How does a protein grip a helical surface crowded with carboxylates? Such groups are well solvated and costly to bury, and here they share the site with exposed aromatic rings. The target is a HEPN domain-containing protein from Deinococcus, and the binder is a nanobody, numbered sequentially along its chain. All structures and binding effects described here are computed, not measured.

Target: MTPFEKARISLQAALQLLKASPSAQAHNQVVHHLHDAHDLIRPETKSGSTGQPFEPLKPKLLSFSQYQRHATEARDHTQEALDELEFMLEEGISAEWVNSIADSIHEAYEKL

Starting nanobody: EVQLVESGGGLVQAGGSLRLSCVASGIIDEGFLRAWYRQPPGNERDWVATISLFNTGYADSVKGRFTVSRDNAKNTLYLQMNSLEPEDTATYYCWDYHQKIWGQGTLVTVSS

The predicted pose of the binder on its target:
């Protein structure tokens, strides 16, 4: 299984949790799945300014109230990342789309 | 339920320009990935352009001539088509990757 196919699985897992009833365990699991998906695709990203892969997502302090307030936004960005990944796999892999997927994951992660 | 309605098609001379619009109604917060496809007379539907939150992509045949954009406040996707050629003659369709729905299409005819 390619890193992109593994990232798809992680994004699907995050999305399922974001659609379900909130819990502290779900919050932790979503953050973990988003981090894993980002790490899997990050090596194929390329920063326009440095030419290097994107940096790893930074660890964050989890707040369940933040999760409850922003889960819908995080869900939307997770769905965007999944849709982009599926589009890219169908139409052809490119660095521009990998960057966009990574940015969508980062947005979802930041909301949580 | 989301509905997509295309407009702006018509008859234009080769070398001319048109701007197509696709207005979306309904639930629009669950994804940002949308595309233009086209179906030439008697042929299969072909990918033209895709826009996401962070990126745009184009088929080689339209790159440099067509520009996809969106106005989120109006829930409207645009396709600016410049330097039109007779080979661009087709029915143009809007596609939403999340909802997996098509619009009704708008006909573009480019005369030589």
């Amino acid at each position: 299984m390619t890193p992109f196919e593994k990232a798809r699985i992680s994004l699907q897992a995050a999305l399922q949790l974001l659609k379900a009833s909130p819990s502290a365990q779900a919050h932790n699991q979503v953050v973990h799945h988003l981090h894993d998906a980002h790490d899997l695709i990050r090596p194929e990203t390329k920063s326009g300014s440095t030419g290097q892969p994107f940096e790893p997502l930074k660890p964050k302090l989890l707040s369940f109230s933040q999760y409850q307030r922003h889960a819908t936004e995080a869900r939307d960005h997770t769905q965007e990342a999944l849709d982009e990944l599926e589009f890219m796999l169908e139409e052809g892999i490119s660095a521009e789309w990998v960057n966009s997927i990574a940015d969508s994951i980062h947005e979802a992660y930041e909301k949580l | 339920e989301v509905q997509l309605v295309e407009s702006g098609g018509g008859l234009v001379q080769a070398g001319g320009s048109l701007r197509l619009s696709c207005v979306a109604s309904g639930i629009i917060d669950e994804g940002f990935l949308r595309a233009w496809y086209r179906q030439p007379p008697g042929n299969e539907r072909d990918w033209v352009a895709t826009i996401s939150l962070f990126n745009t992509g184009y088929a080689d045949s339209v790159k440099g001539r067509f520009t996809v954009s969106r106005d989120n406040a109006k829930n409207t996707l645009y396709l600016q088509m410049n330097s039109l050629e007779p080979e661009d003659t087709a029915t143009y369709y809007c596609w939403d990757y999340h909802q997996k729905i098509w619009g009704q299409g708008t006909l573009v005819t480019v005369s030589s």

In the starting model, the binder's Leu33, Trp47, Thr50 and Tyr97 gather around the target's Phe87. Backbone groups in CDR1 and CDR2 hydrogen-bond to the target's Glu80, and the binder's Glu30 pairs with the target's Arg75. Replacements are always in the binder, and each variant is made from the running best and compared with it.

After replacing Asn55 with Arg in CDR2, predicted binding is weaker. Asn hydrogen-bonds to the backbone of the target's Glu96 and rests against Trp97, whereas Arg forms a salt bridge with Glu84 and a hydrogen bond to Ser100. The pose shifts, and CDR1 loses its links to the target's Arg75 and Glu80, which may outweigh the new ion pair. The starting design remains the running best.

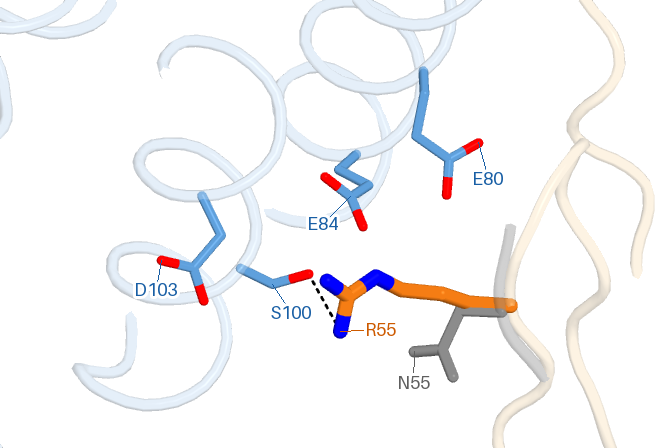
Asn55 to Arg near the target's Glu80, Glu84, Ser100 and Asp103, with the old binder laid onto the new pose, the old side chain gray, the new one orange and target residues blue. The close-ups each come from a single predicted structure, whose polar contacts are dashed; the discussion ignores those that don't recur across predictions.

With Leu53 to Arg and Gly57 to His, both in CDR2, predicted binding goes up sharply. Arg53 keeps the backbone bond to the target's Glu80 and lies against Asp76. Where Gly57 only grazes the target's Trp97, His packs against it and hydrogen-bonds to Glu84 and Ser100, a fitting role for a polar ring. The pose shifts, giving up the same CDR1 links but bringing the binder's Ala35 and Tyr37 onto the target's Phe87. Neither replacement can be credited alone, and both enter the running best.

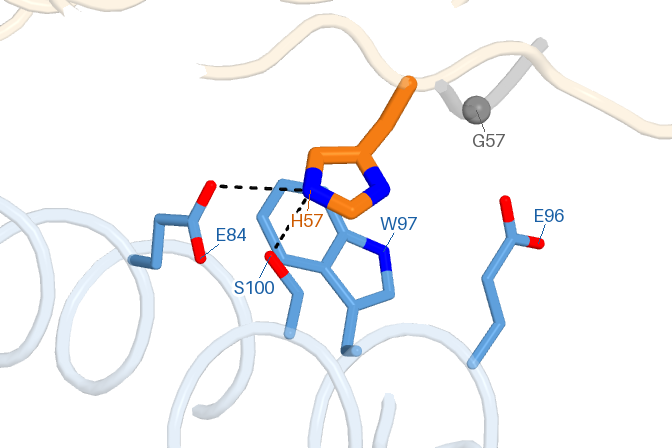
Gly57 to His beside the target's Glu84, Glu96, Trp97 and Ser100.

Replacing Phe54 with Tyr in CDR2 leaves modelled binding about as it was. Either ring covers the target's Asp76, His77 and Glu80, and the backbone bond to Glu80 persists. The hydroxyl adds no hydrogen bond to the target, and Phe stays.

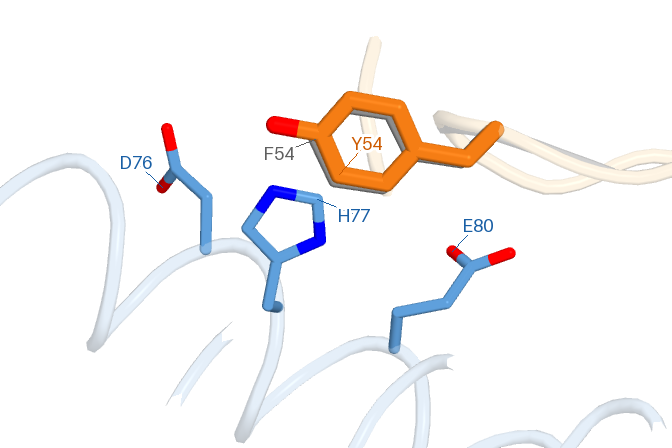
Phe54 to Tyr against the target's Asp76, His77 and Glu80.

Phe54 to Glu is predicted to be a severe impairment. No reliable pose emerges, so its contacts cannot be read. Plausibly, exchanging a ring for a carboxylate beside the target's Asp76 and Glu80 both removes packing and adds repulsion. Phe again stays.

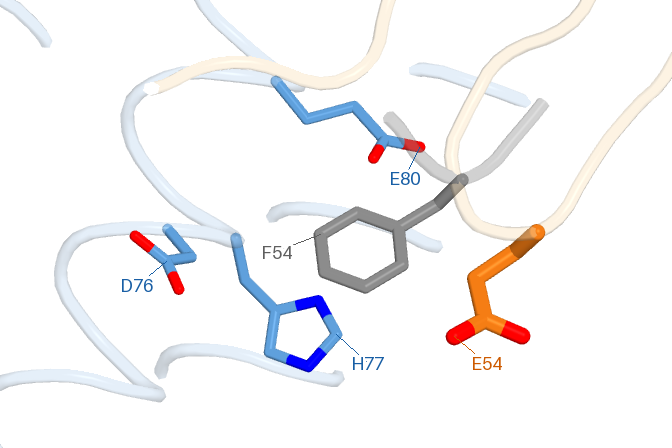
Phe54 to Glu, shown with the target's Asp76, His77 and Glu80.

In the variant with Tyr97 to Phe in CDR3, the computed interaction is strengthened. Tyr hydrogen-bonds to the target's Glu86 and packs against it. Phe gives up that bond but touches Phe87 and Glu90 as well, suggesting that broader packing is worth more here than an interaction water can also supply. This becomes the running best.

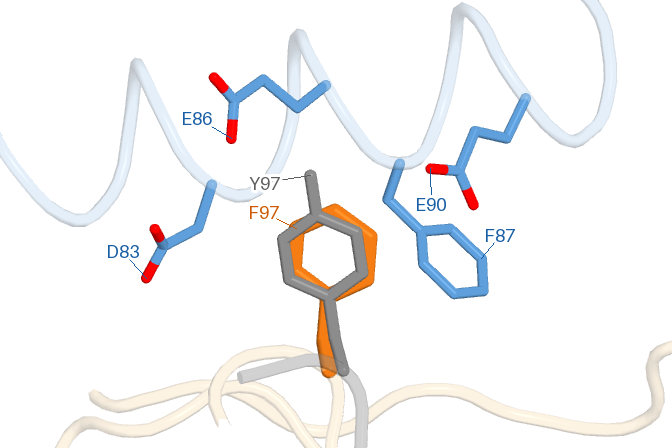
Tyr97 to Phe among the target's Asp83, Glu86, Phe87 and Glu90.

In the model, Gly31 to Asn in CDR1 together with His57 to Leu leaves the nanobody much worse at binding. Asn31 meets the target's Gln79, where Gly only brushes Asp83. Leu57 contacts the target's Glu96 and Trp97 but cannot make the hydrogen bonds of His to Glu84 and Ser100, and binder residues 54 and 55 lose their backbone bonds to Glu80. These polar losses are a likely cause, though Asn31 may share the blame. Neither replacement is kept.

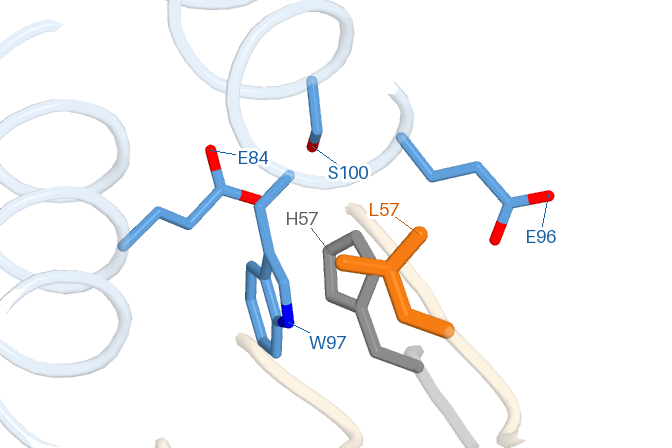
His57 to Leu near the target's Glu84, Glu96, Trp97 and Ser100.

Predicted binding after Arg53 to Glu and Phe54 to Met is far weaker. Both residues retain backbone bonds to the target's Glu80, but Glu53 no longer touches Asp76, and Met54 leaves Asp76 and His77 for Asp103 and Glu107. The binder's Asn55 also loses its backbone bond to Glu80. Charge repulsion, loss of the flat ring or both could be responsible, and the pair is discarded.

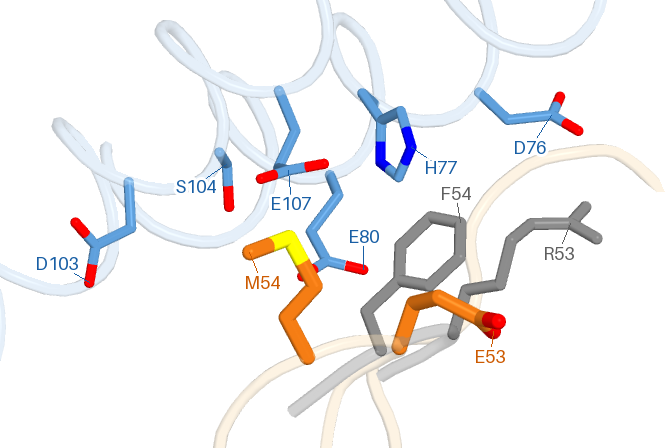
Arg53 to Glu and Phe54 to Met, with the target's Asp76, His77, Glu80, Asp103 and Glu107.

When Leu33 to Trp in CDR1 is combined with Asn55 to Phe, modelled binding falls steeply. Trp33 extends the contacts of Leu with the target's Asp83 and Phe87 to include Glu84 and Trp97. In the present pose Asn55 hydrogen-bonds to the target's Glu80 and Glu84, whereas Phe merely lies against them, and binder residues 53 to 55 all lose their backbone bonds to Glu80. Covering carboxylates while removing their partners is probably costly, although the bulk of Trp may contribute. The running best is unchanged.

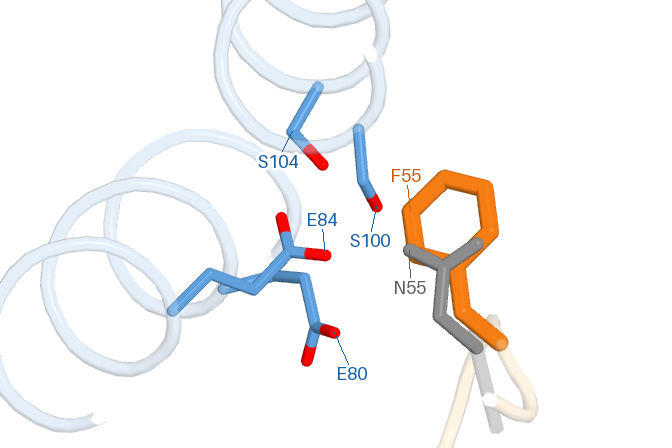
Asn55 to Phe near the target's Glu80, Glu84, Ser100 and Ser104.

Arg53 to Gln leaves expected binding roughly where it was. Gln retains the backbone bond to the target's Glu80, though the contact with Asp76 and the backbone bond from the binder's Phe54 disappear. A positive charge therefore seems dispensable here, but Arg is retained.

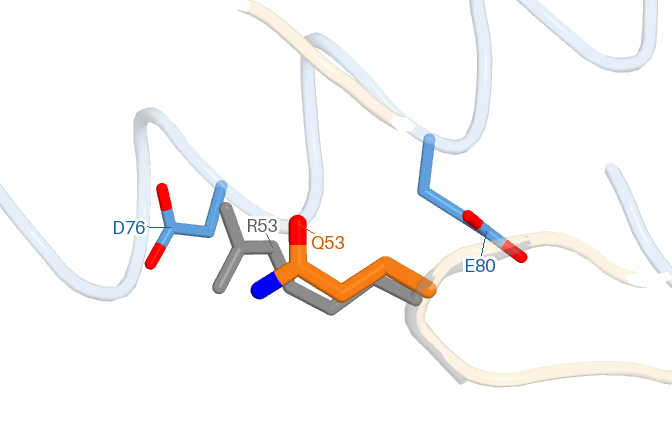
Arg53 to Gln beside the target's Asp76 and Glu80.

Leu33 to Phe is a probable draw in the prediction. The ring adds the target's Glu84 and Trp97 to the contacts with Asp83 and Phe87. Elsewhere, the binder's Thr50 replaces Ala35 against Phe87, and its Phe97 and Lys100 lose their packing and salt bridge, respectively, with the target's Glu90. Gains and losses apparently cancel, and Leu stays.

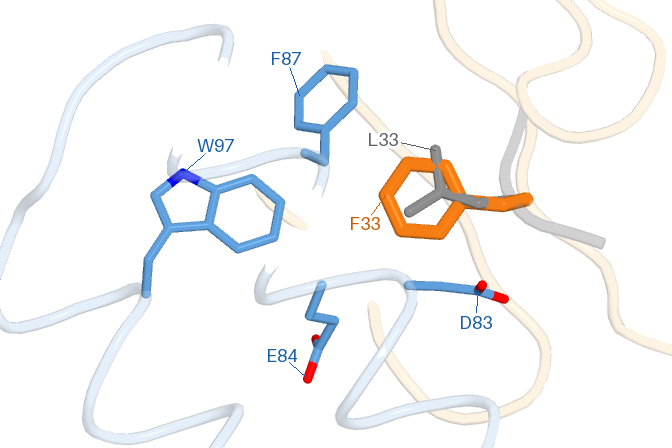
Leu33 to Phe among the target's Asp83, Glu84, Phe87 and Trp97.

In the variant with Ser52 to Leu in CDR2, the modelled interaction grows stronger. Ser hydrogen-bonds to the target's Glu80, while Leu packs along Glu80, Asp83 and Glu84. The binder's Thr50 gains contact with the target's Phe87, and its Asn55 gains a hydrogen bond to Ser104. Acidic side chains have hydrocarbon stems, and Leu probably exploits these while its neighbours satisfy the charged tips. It joins the running best.

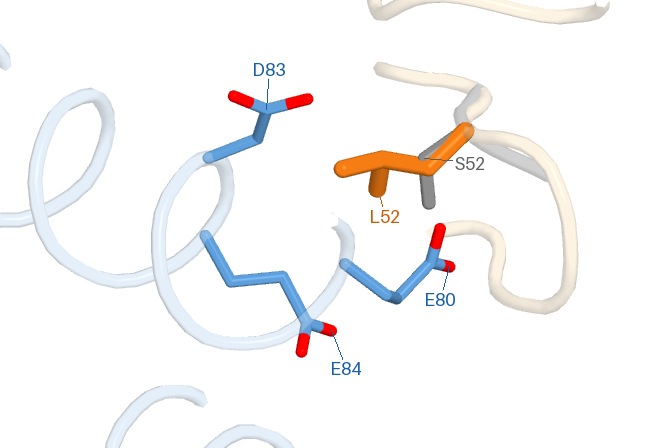
Ser52 to Leu along the target's Glu80, Asp83 and Glu84.

In the model, Ile28 to Gln in CDR1 with Asn55 to His leaves the nanobody no better or worse at binding. Neither residue at position 28 makes a lasting target contact. His55 preserves the backbone and side-chain bonds to the target's Glu80 but loses those to Glu84 and Ser104, while the binder's Arg53 gains a salt bridge with Asp76. The pair is not adopted.

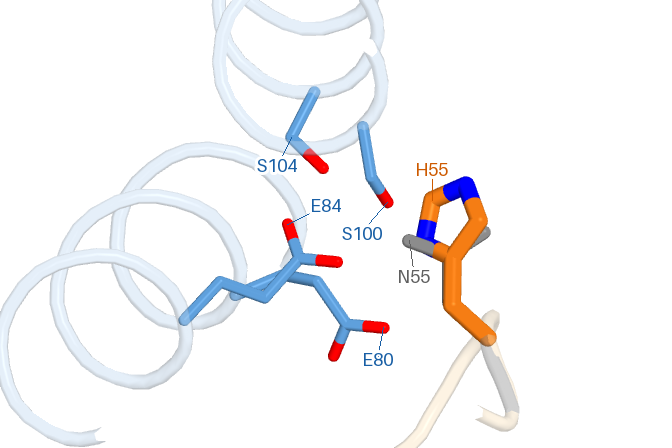
Asn55 to His, from the variant with Gln28, near the target's Glu80, Glu84, Ser100 and Ser104.

Predicted binding after Asn55 to His alone is about the same. The exchange of hydrogen bonds for the Arg53 salt bridge recurs, and the binder's Glu30 also pairs with the target's Lys19. His seems an adequate substitute because it still engages the target's Glu80, but Asn stays.

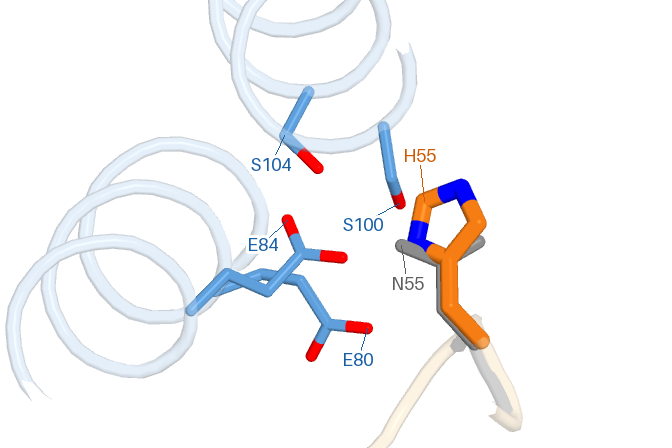
Asn55 to His alone, with the target's Glu80, Glu84, Ser100 and Ser104.

With Leu52 to Arg, computed binding drops drastically, and no dependable pose is found. Although Leu sits among the target's Glu80, Asp83 and Glu84, an opposite charge is evidently not enough. The long, strongly solvated side chain may not fit where Ser and Leu do. Leu is retained.

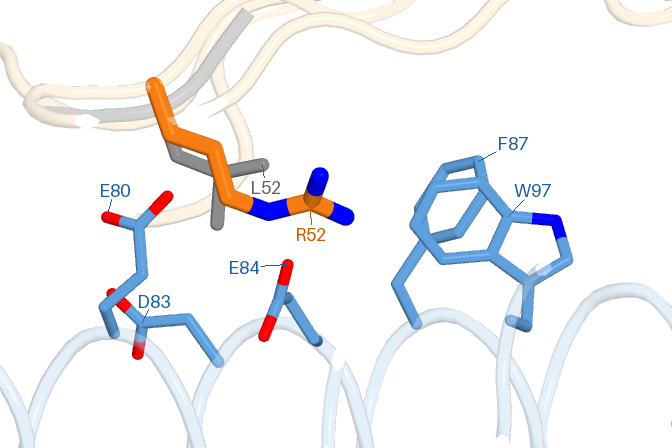
Leu52 to Arg, shown with the target's Glu80, Asp83, Glu84, Phe87 and Trp97.

Phe32 to Tyr in CDR1, combined with Asn55 to His, has little net effect on predicted binding. Phe32 has no persistent target contact in this pose, and Tyr only skims the target's Asp83. His55 again holds the target's Glu80 while the binder's Arg53 pairs with Asp76, so the extra hydroxyl appears to add little. The running best stands.

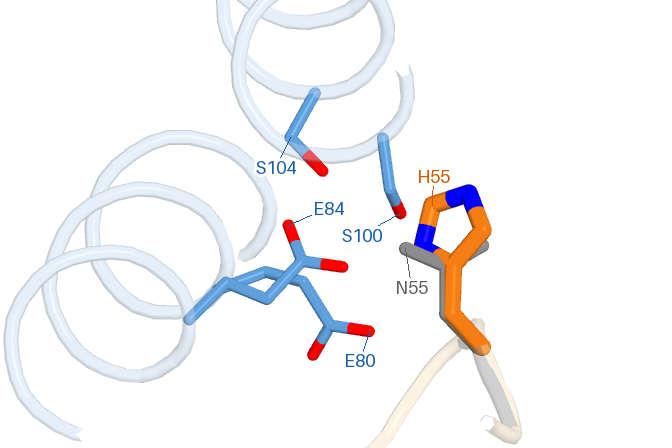
Asn55 to His, from the variant with Tyr32, beside the target's Glu80, Glu84, Ser100 and Ser104.

Leu52 to Arg with His57 to Val is predicted to be a major impairment, and the model settles on no credible pose. Val cannot supply the hydrogen bonds of His to the target's Glu84 and Ser100, but Arg52 causes a similar collapse alone, so the effect of Val is unknown. Neither is kept.

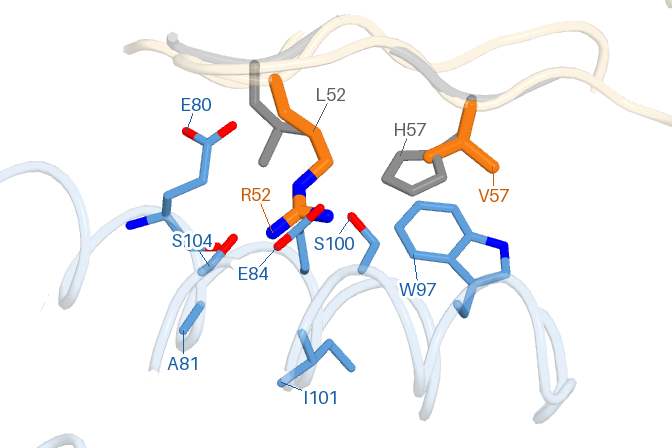
Leu52 to Arg and His57 to Val laid onto the earlier design's pose, near the target's Glu80, Glu84, Trp97 and Ser100.

The best design overall carries Ser52 to Leu, Leu53 to Arg, Gly57 to His and Tyr97 to Phe. It has a confidently modelled interface and is predicted to bind far better than the start.

Final nanobody: EVQLVESGGGLVQAGGSLRLSCVASGIIDEGFLRAWYRQPPGNERDWVATILRFNTHYADSVKGRFTVSRDNAKNTLYLQMNSLEPEDTATYYCWDFHQKIWGQGTLVTVSS

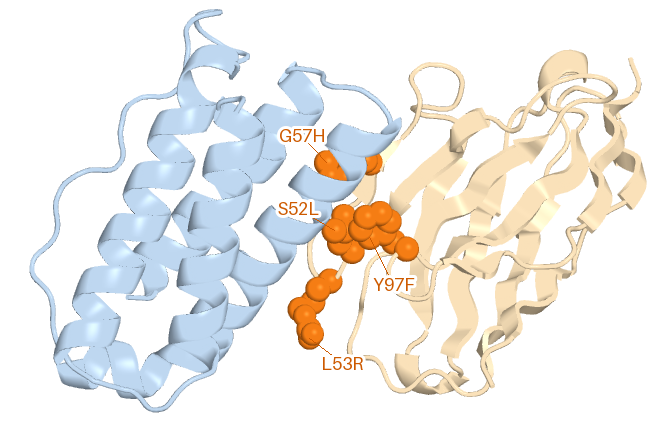
The whole final complex, with the target pale blue, the binder pale orange and the side chains that differ from the start as orange spheres.

For this target, the predictions favor a CDR2 whose backbone at positions 53 to 55 engages the target's Glu80. Around that anchor, they favor Leu at binder position 52, Arg or Gln at 53, Phe or Tyr at 54, and Asn or His at 55. His at 57 suits the meeting point of the target's Glu84, Trp97 and Ser100. The target's Phe87 is best surrounded by nonpolar groups, including Leu or Phe at binder position 33 and Phe at 97, while the binder's Lys63 and Lys100 form salt bridges with the target's Glu96 and Glu90.

The predictions disfavor Glu at binder position 54, Arg at 52 and, in the starting pose, Arg at 55. Paired replacements also caution, less conclusively, against Glu at 53 and nonpolar residues at 55 or 57. Acidic as it is, this surface appears to reward close packing and well-placed hydrogen bonds more reliably than added positive charge.